Picture the surface our binder covers: a patch of helices rich in aromatic side chains, with lysines among them, bordered by an acidic loop and by the start of the protein chain. It belongs to actin-related protein 2/3 complex subunit 3, from Protostomia.

Here is the target: MPAYHSTLSDYTQSVGNLALLPLRTTFRGPAPLNPKLELDIIDEALNYFKANVFFRFYEIKSDADRVLIYLTLYVSECLKKLQKCSNKNQGQQEMYMLAISKFDIPGEPGFPLNSVYAKPSSPQEADLMRQYLQQLRHETGTRVCEKVFATEDGKPSKWWLCFAKRKFMDKSLSGPGQ

And here is our starting design, a minibinder of 75 residues: GFSYSELIEMKNDLAMYYGLMTPKQKKEYKKLAKKLKKQLKNGDPVDFKLAEEFVELFFKVMADLYKRYMKKLNQ

Predicted complex (target, then binder):
């Protein structure tokens, strides 16, 4: 199969229709912390990015796939910022700023995939969803920055950056109002 | 320019799709991978043309795979 889908099924709940998946990270948030994981959803998003980003259509097969889609779109935003950075430290600062910047969640007008994502059912679920996506943004930005700057000369990887202008599913988390 | 770690990553990323490549694409991949292996063994300077060839092959393979996927979905 040419497009990669999430293989992760280790979750018992979702926030809206986003799987609440364990992470192997230290960033605090709603995701269960499991430092013994060999591979989490963020690893999947980064491993699959260069292939999946070419797909203008992507069949959603699970709530874990919805998280994978969001992270794939977010990696594109990360790469757009990182192509303006000259070193890893600057990159990590930009990734922190991107993670804390205002963003839309499912149900909000600026969210690009409202037709296939469930809006939160309550203000409490909206808060949880926002915290979960915030946690995912922080960890993803840190990890993709590490990969982009894992070069012999410390300069950003042109290989990673050449994918920055691809639009997974013809969608973007950045719009005129973001 | 490109670094050798980038060329190795290009080779490895493309290898994930070797089984889905056409015979012509497989032949091209093997040619590029062999050239990279030789240049690494020789300690040659980074070959930017080789890097561009890996990039071009990757994008061609991905575009071909996407076309096949869309064709299957339309049946």
């Amino acid at each position: 199969m040419p497009a990669y889908h999430s293989t992760l099924s280790d979750y018992t709940q979702s926030v809206g229709n986003l799987a609440l998946l364990p992470l192997r990270t230290t960033f605090r948030g709603p995701a269960p912390l499991n430092p013994k994981l060999e591979l989490d959803i963020i690893d999947e998003a980064l491993n699959y990015f260069k292939a999946n980003v070419f797909f203008r259509f992507y069949e959603i097969k699970s709530d874990a796939d919805r998280v994978l889609i969001y992270l794939t779109l977010y990696v594109s935003e990360c790469l757009k910022k990182l192509q303006k950075c000259s070193n890893k430290n600057q990159g990590q600062q930009e990734m922190y700023m991107l993670a804390i910047s205002k963003f839309d969640i499912p149900g909000e007008p600026g969210f690009p995939l409202n037709s296939v994502y469930a809006k939160p059912s309550s203000p409490q679920e909206a808060d949880l969803m926002r915290q979960y996506l915030q946690q995912l943004r922080h960890e993803t930005g840190t990890r993709v920055c590490e990969k982009v700057f894992a070069t012999e000369d410390g300069k950003p990887s042109k290989w990673w950056l050449c994918f920055a202008k691809r639009k997974f599913m013809d969608k973007s988390l950045s719009g005129p109002g973001q | 320019g490109f670094s050798y770690s980038e060329l190795i990553e290009m080779k490895n990323d493309l290898a994930m799709y070797y089984g889905l490549m056409t015979p012509k694409q497989k032949k091209e991949y093997k040619k590029l991978a062999k050239k990279l292996k030789k240049q690494l063994k020789n300690g040659d300077p980074v070959d930017f043309k080789l890097a561009e060839e890996f990039v071009e092959l990757f994008f061609k393979v991905m575009a071909d795979l996407y076309k096949r996927y869309m064709k299957k979905l339309n049946q």

Every structure and every change in binding I describe is computed, not measured.

The binder's opening loop and first helix bring mostly polar groups to the target's Lys50, Glu152, Lys158 and Trp159. Its third helix lays hydrophobic side chains across the target's Phe54, Phe55, Phe57 and Phe163. Each step modifies the best design so far and is judged against it.

We begin in the first helix with E9A, which, placed in the starting design, shifts predicted binding unfavorably. The binder's Glu9 makes a salt bridge with the target's Lys50, lies against Trp159 and hydrogen-bonds to Trp160. Alanine only grazes Trp159. It has neither the reach nor the charge of glutamate, which probably explains the loss, so we keep Glu9.

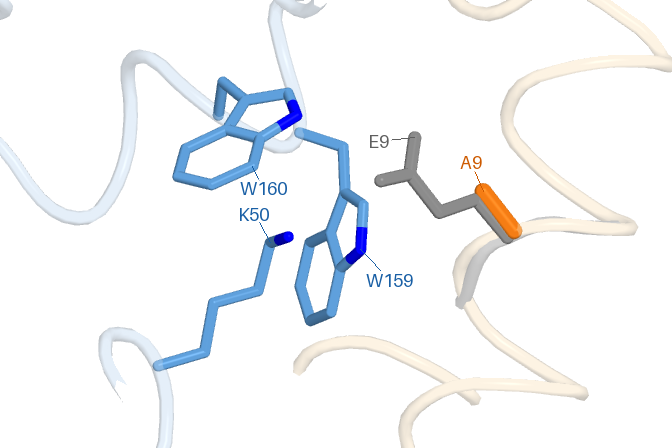
Here is E9A, with the old side chain in gray, the new one in orange, and the target's Lys50, Trp159 and Trp160 in blue. Throughout, dashed lines are the polar contacts of just the one model drawn; the text counts only contacts that most of the models share.

Introduce M62F, in the third helix, and what you get is a large decline in predicted binding. The binder's Met62 nestles against the target's Ala51 and Phe54, whereas phenylalanine keeps only Phe54. Both side chains are hydrophobic, so I suspect shape: a flexible chain can settle where a rigid ring cannot. Methionine stays.

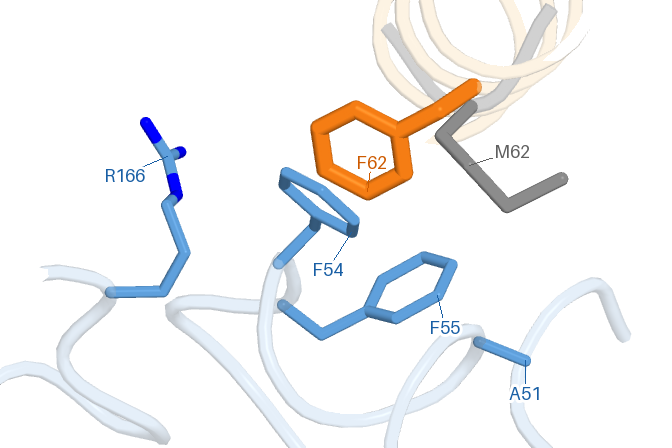
M62F is shown beside the target's Ala51, Phe54, Phe55 and Arg166.

With S5Y, near the start of the first helix, the binder is predicted to be looser than the best design so far. Its Ser5 hydrogen-bonds to the target's Glu152 through both backbone and side chain. Tyrosine instead rests on the target's Ala150 and Thr151, bonding to the Ala150 backbone, and the binder's Ser3 lets go of Glu152 too. The new contacts apparently don't repay the old, and we keep serine.

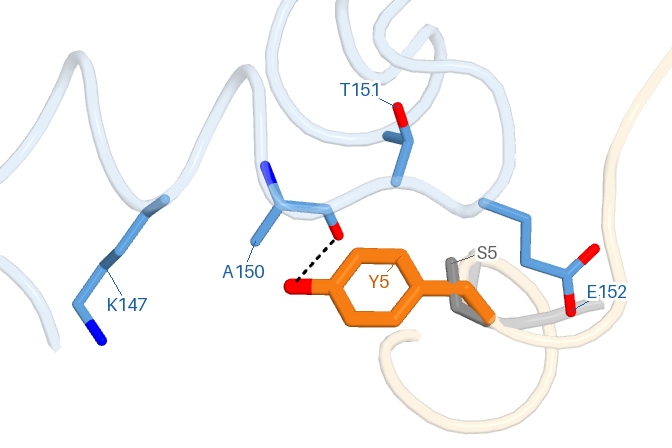
S5Y appears with the target's Ala150, Thr151 and Glu152.

S5L and M62F, placed together in the best design so far, shift computed binding very unfavorably. Leucine finds no lasting contact, and the hydrogen bonds from binder positions 3 and 5 to the target's Glu152 disappear. Phe62 this time touches both Ala51 and Phe54 on the target. Since M62F alone was already very costly, we can't say what leucine adds. Neither is kept.

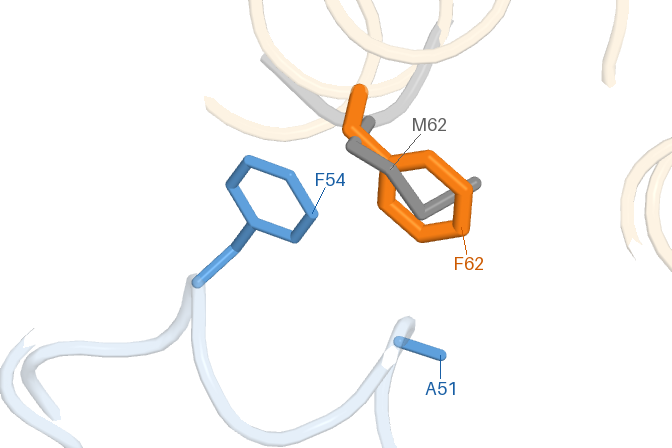
M62F, from this pair, is shown with the target's Ala51 and Phe54.

Put Y66P into the third helix and you get a decline in modelled binding. The binder's Tyr66 lies against the target's Phe55 and Arg56. Proline hardly reaches Phe55, and farther along, the binder's Leu73 leaves the target's Phe57. Proline lacks the backbone amide hydrogen that a helix relies on, so it may disturb this whole stretch. We leave it behind.

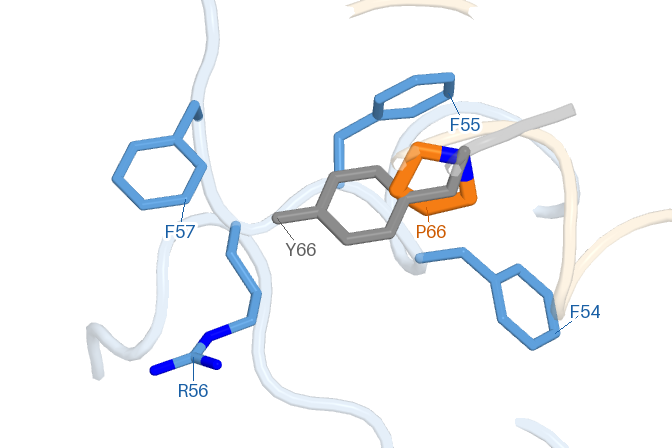
Y66P is drawn with the target's Phe54, Phe55, Arg56 and Phe57.

The next step is F58Y, also in the third helix, and the prediction is a binder on par with the best design so far. The binder's Phe58 sits among the target's Lys50, Phe54, Trp159 and Phe163. Tyrosine keeps those neighbors and adds a hydrogen bond to the Lys50 backbone. Perhaps that bond just offsets the cost of taking a hydroxyl out of water. We stay with phenylalanine.

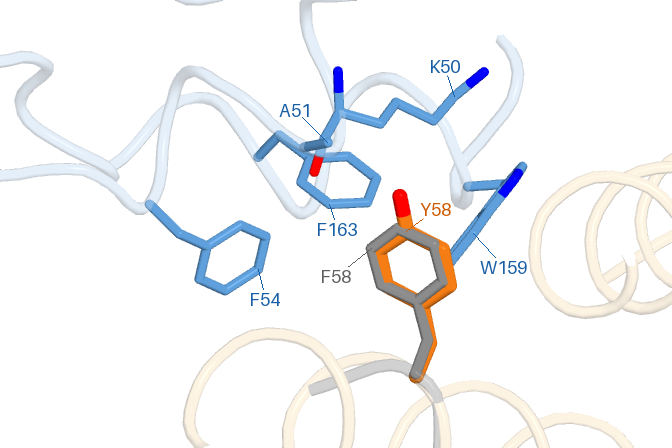
F58Y is shown among the target's Lys50, Phe54, Trp159 and Phe163.

T22N, placed in the loop after the binder's first helix, leaves predicted binding about where it was. Neither threonine nor asparagine makes sustained contact with the target, which fits that indifference. The binder's distant Leu73 does lose touch with the target's Phe57, for no obvious reason. We don't carry this forward.

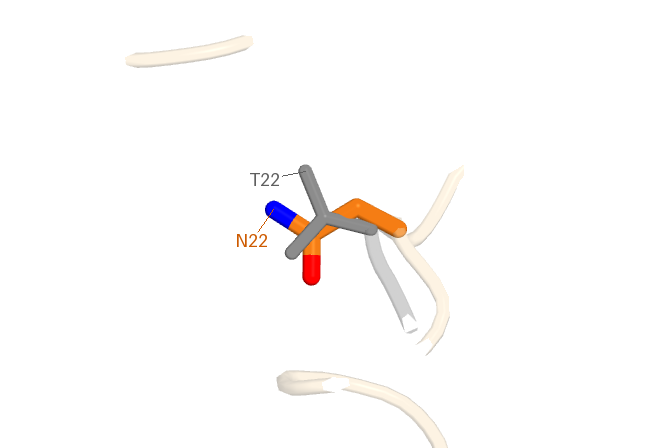
T22N is shown with no target residue near enough to draw.

Introduce F58R and what you get is a steep drop in expected binding. Where the binder's phenylalanine sat among the target's Lys50, Phe54, Trp159 and Phe163, we now have no reliable bound arrangement, and so no new contacts to read. Plausibly, a positive charge is unwelcome between aromatic rings and beside a lysine. Phe58 remains.

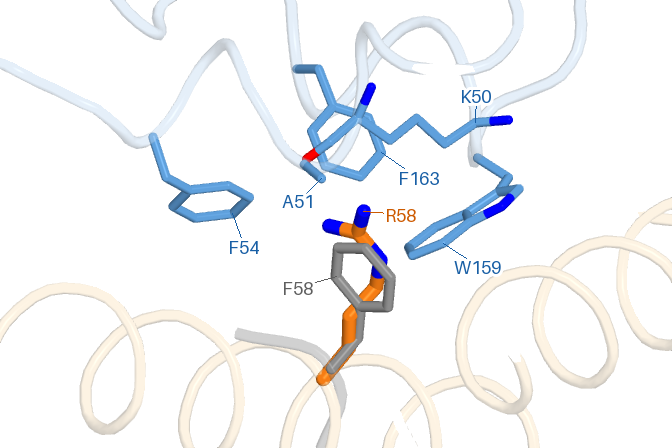
F58R is laid onto the earlier design's pose, with the target's Lys50, Phe54, Trp159 and Phe163.

With Y4N, in the first helix, the binder is predicted to hold about as well as before. Its Tyr4 only brushes the target's Glu152, and asparagine does the same. Elsewhere, the binder's Met16 picks up the target's Tyr48, and the binder's Tyr69 picks up the target's Met1, without evident benefit. We continue from the starting design.

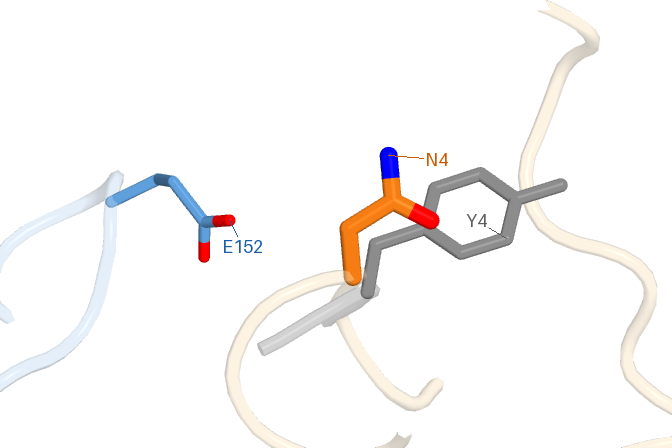
The binder's Y4N appears beside the target's Glu152.

F2R in the opening loop and E9I in the first helix, placed together, shift modelled binding unfavorably. The binder's Phe2 leaned on the target's Lys158, while arginine merely skims Glu152 and Asp153. Isoleucine gives up Glu9's bonds to the target's Lys50 and Trp160 and scarcely meets Trp159. The binder's Ser3 and Ser5 also lose hydrogen bonding to Glu152, and its Asp13 loses packing against Lys50. That echoes E9A, but we can't divide the blame, and both substitutions are dropped.

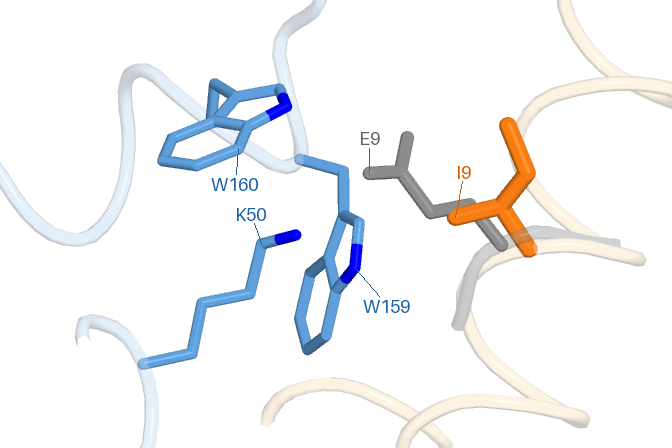
E9I, from this pair, is shown with the target's Lys50, Trp159 and Trp160.

Combine D13I in the first helix with M62Y in the third and you get a large decline in computed binding. The binder's Asp13 had a salt bridge to the target's Lys50 and a hydrogen bond to Trp159, and its Met62 rested on the target's Ala51 and Phe54. The variant can't be placed with any certainty. The lost charge, another ring at position 62, or both could be responsible. We keep neither.

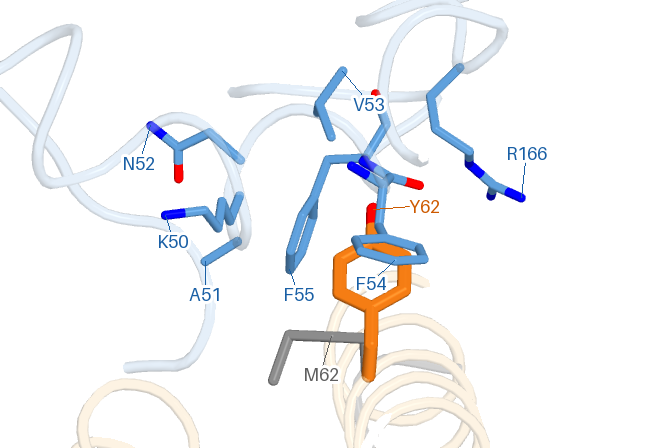
M62Y is laid onto the earlier design's pose, near the target's Ala51, Phe54 and Phe55.

With Y17V, in the first helix, the binder is predicted to be tighter than the best design so far. Its Tyr17 touched the target's Tyr4 and Ala51, and valine keeps only Tyr4. Meanwhile the binder's Leu65 gains the target's Pro2, and its Leu73 loses the target's Phe57. A smaller side chain may let the helices settle differently, though the contacts alone don't explain the gain. We carry Val17 forward.

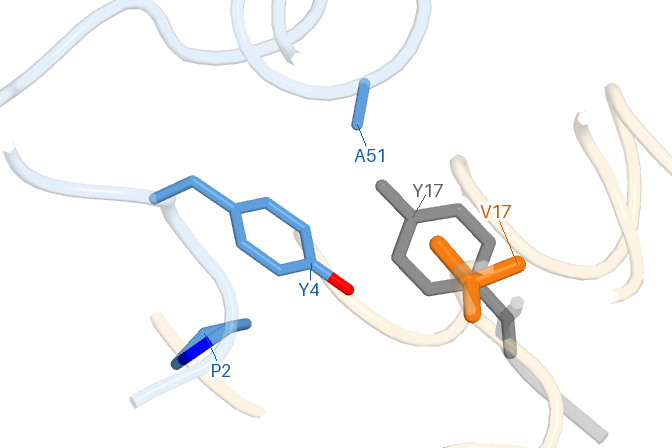
Y17V is drawn with the target's Pro2, Tyr4 and Ala51.

S5R, placed in this Val17 design, shifts predicted binding unfavorably. You might expect arginine to pair with the target's Glu152, but it simply lies against Thr151 and Glu152, and serine's hydrogen bonds are gone. As with tyrosine, a larger side chain seems a poor replacement for a small, well-positioned hydroxyl. Ser5 stays.

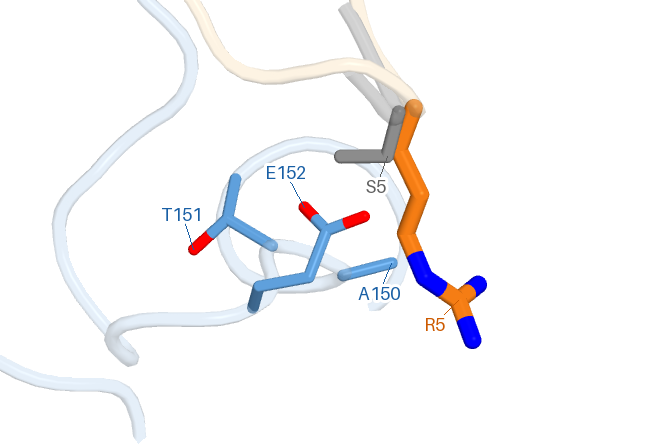
S5R appears with the target's Ala150, Thr151 and Glu152.

Introduce F58R again, now alongside Val17, and what you get is a sharp decline in predicted binding. Once more no trustworthy complex emerges to compare with phenylalanine's fit against the target's Lys50, Phe54, Trp159 and Phe163. This pocket appears to reject arginine in either background, so we retain Phe58.

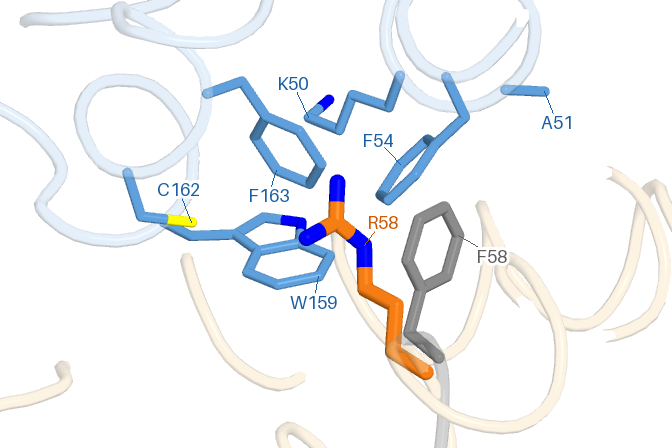
F58R is overlaid on the earlier design's pose, among the target's Lys50, Phe54, Trp159, Cys162 and Phe163.

With M16Q, in the first helix, the binder is expected to be on par with the best design so far. Glutamine preserves the backbone hydrogen bond to the target's Tyr4 but loses methionine's packing against that residue and Asn47. The binder's Leu73 regains the target's Phe57, while its Gly1 and Leu65 release the target's Lys158 and Pro2, respectively. These changes may be minor or may cancel. We keep Met16.

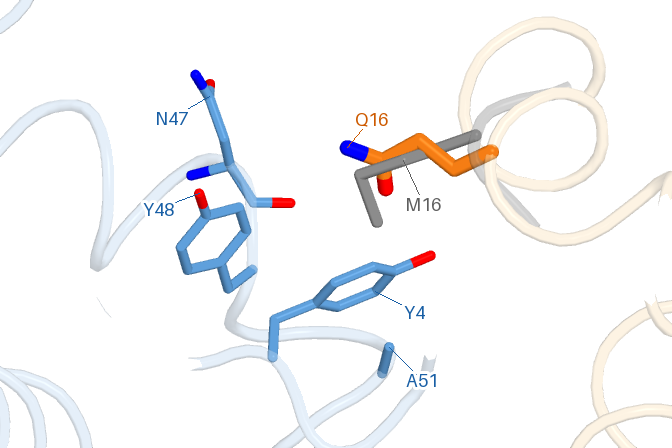
M16Q is shown with the target's Tyr4, Asn47, Tyr48 and Ala51.

S3T, placed in the binder's opening loop, shifts computed binding favorably. Threonine keeps serine's hydrogen bond to the target's Glu152 and also packs against that residue, while the binder's Glu6 gains contact with the target's Thr151. The extra methyl group probably adds a little surface without sacrificing the hydroxyl. Thr3 joins Val17.

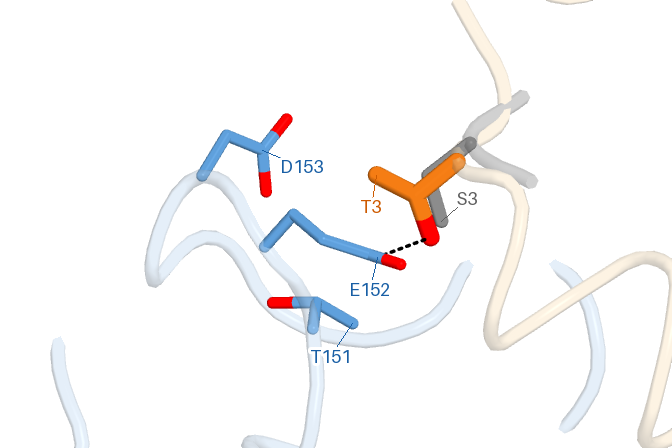
S3T is drawn beside the target's Thr151, Glu152 and Asp153.

Introduce F2W in the opening loop with Y66A in the third helix and you get an improvement in predicted binding. Tryptophan keeps phenylalanine's contact with the target's Lys158 and extends to Trp159. Alanine sits against the target's Phe54 and Phe55, where tyrosine touched Phe55 and Arg56. The binder's Glu6 leaves the target's Thr151 and gains a salt bridge with Lys158, and the binder's Met62 and Tyr69 gain the target's Phe55 and Phe57, respectively. The larger ring may cover more surface, and alanine may let the helix approach more closely, but neither substitution is tested alone. We keep both.

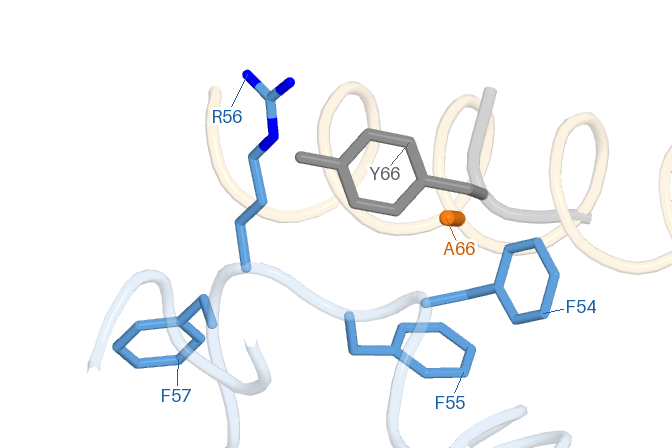
Y66A, from this pair, is shown with the target's Phe54, Phe55, Arg56 and Phe57.

That gives us the best design overall, carrying F2W, S3T, Y17V and Y66A. Its interface is modelled with confidence, and it is predicted to bind far better than the starting design.

Here is its sequence: GWTYSELIEMKNDLAMVYGLMTPKQKKEYKKLAKKLKKQLKNGDPVDFKLAEEFVELFFKVMADLAKRYMKKLNQ

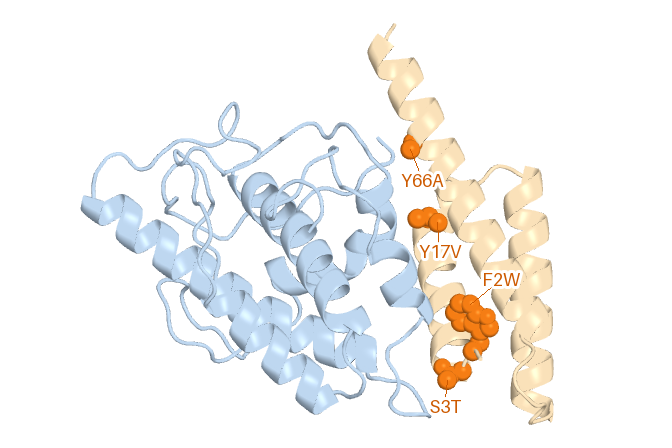
The whole final complex is shown with the target in pale blue, the binder in pale orange, and the side chains that differ from the start as orange spheres.

So what does this target want from a binder? Around its Glu152, the predictions favor small hydroxyl side chains, threonine at binder position 3 and serine at 5. Around its Lys50, Trp159 and Trp160, they favor acidic partners: the binder's Glu9, and probably Asp13, although that residue was never changed alone.

Across the target's aromatic patch, they favor hydrophobic groups of a suitable shape, with phenylalanine or tyrosine at binder position 58 and flexible methionine at 62. The binder's Phe59 and Tyr69 also line this surface, but remain untested. Valine is preferred to tyrosine at binder position 17, and tryptophan at 2 with alanine at 66 is favored as a pair. Binder positions 4, 16 and 22 tolerate the substitutions tried.

As for what to avoid in the binder, the predictions argue against bulky side chains at 5, removing the acid at 9, arginine at 58, an aromatic ring at 62, and proline at 66.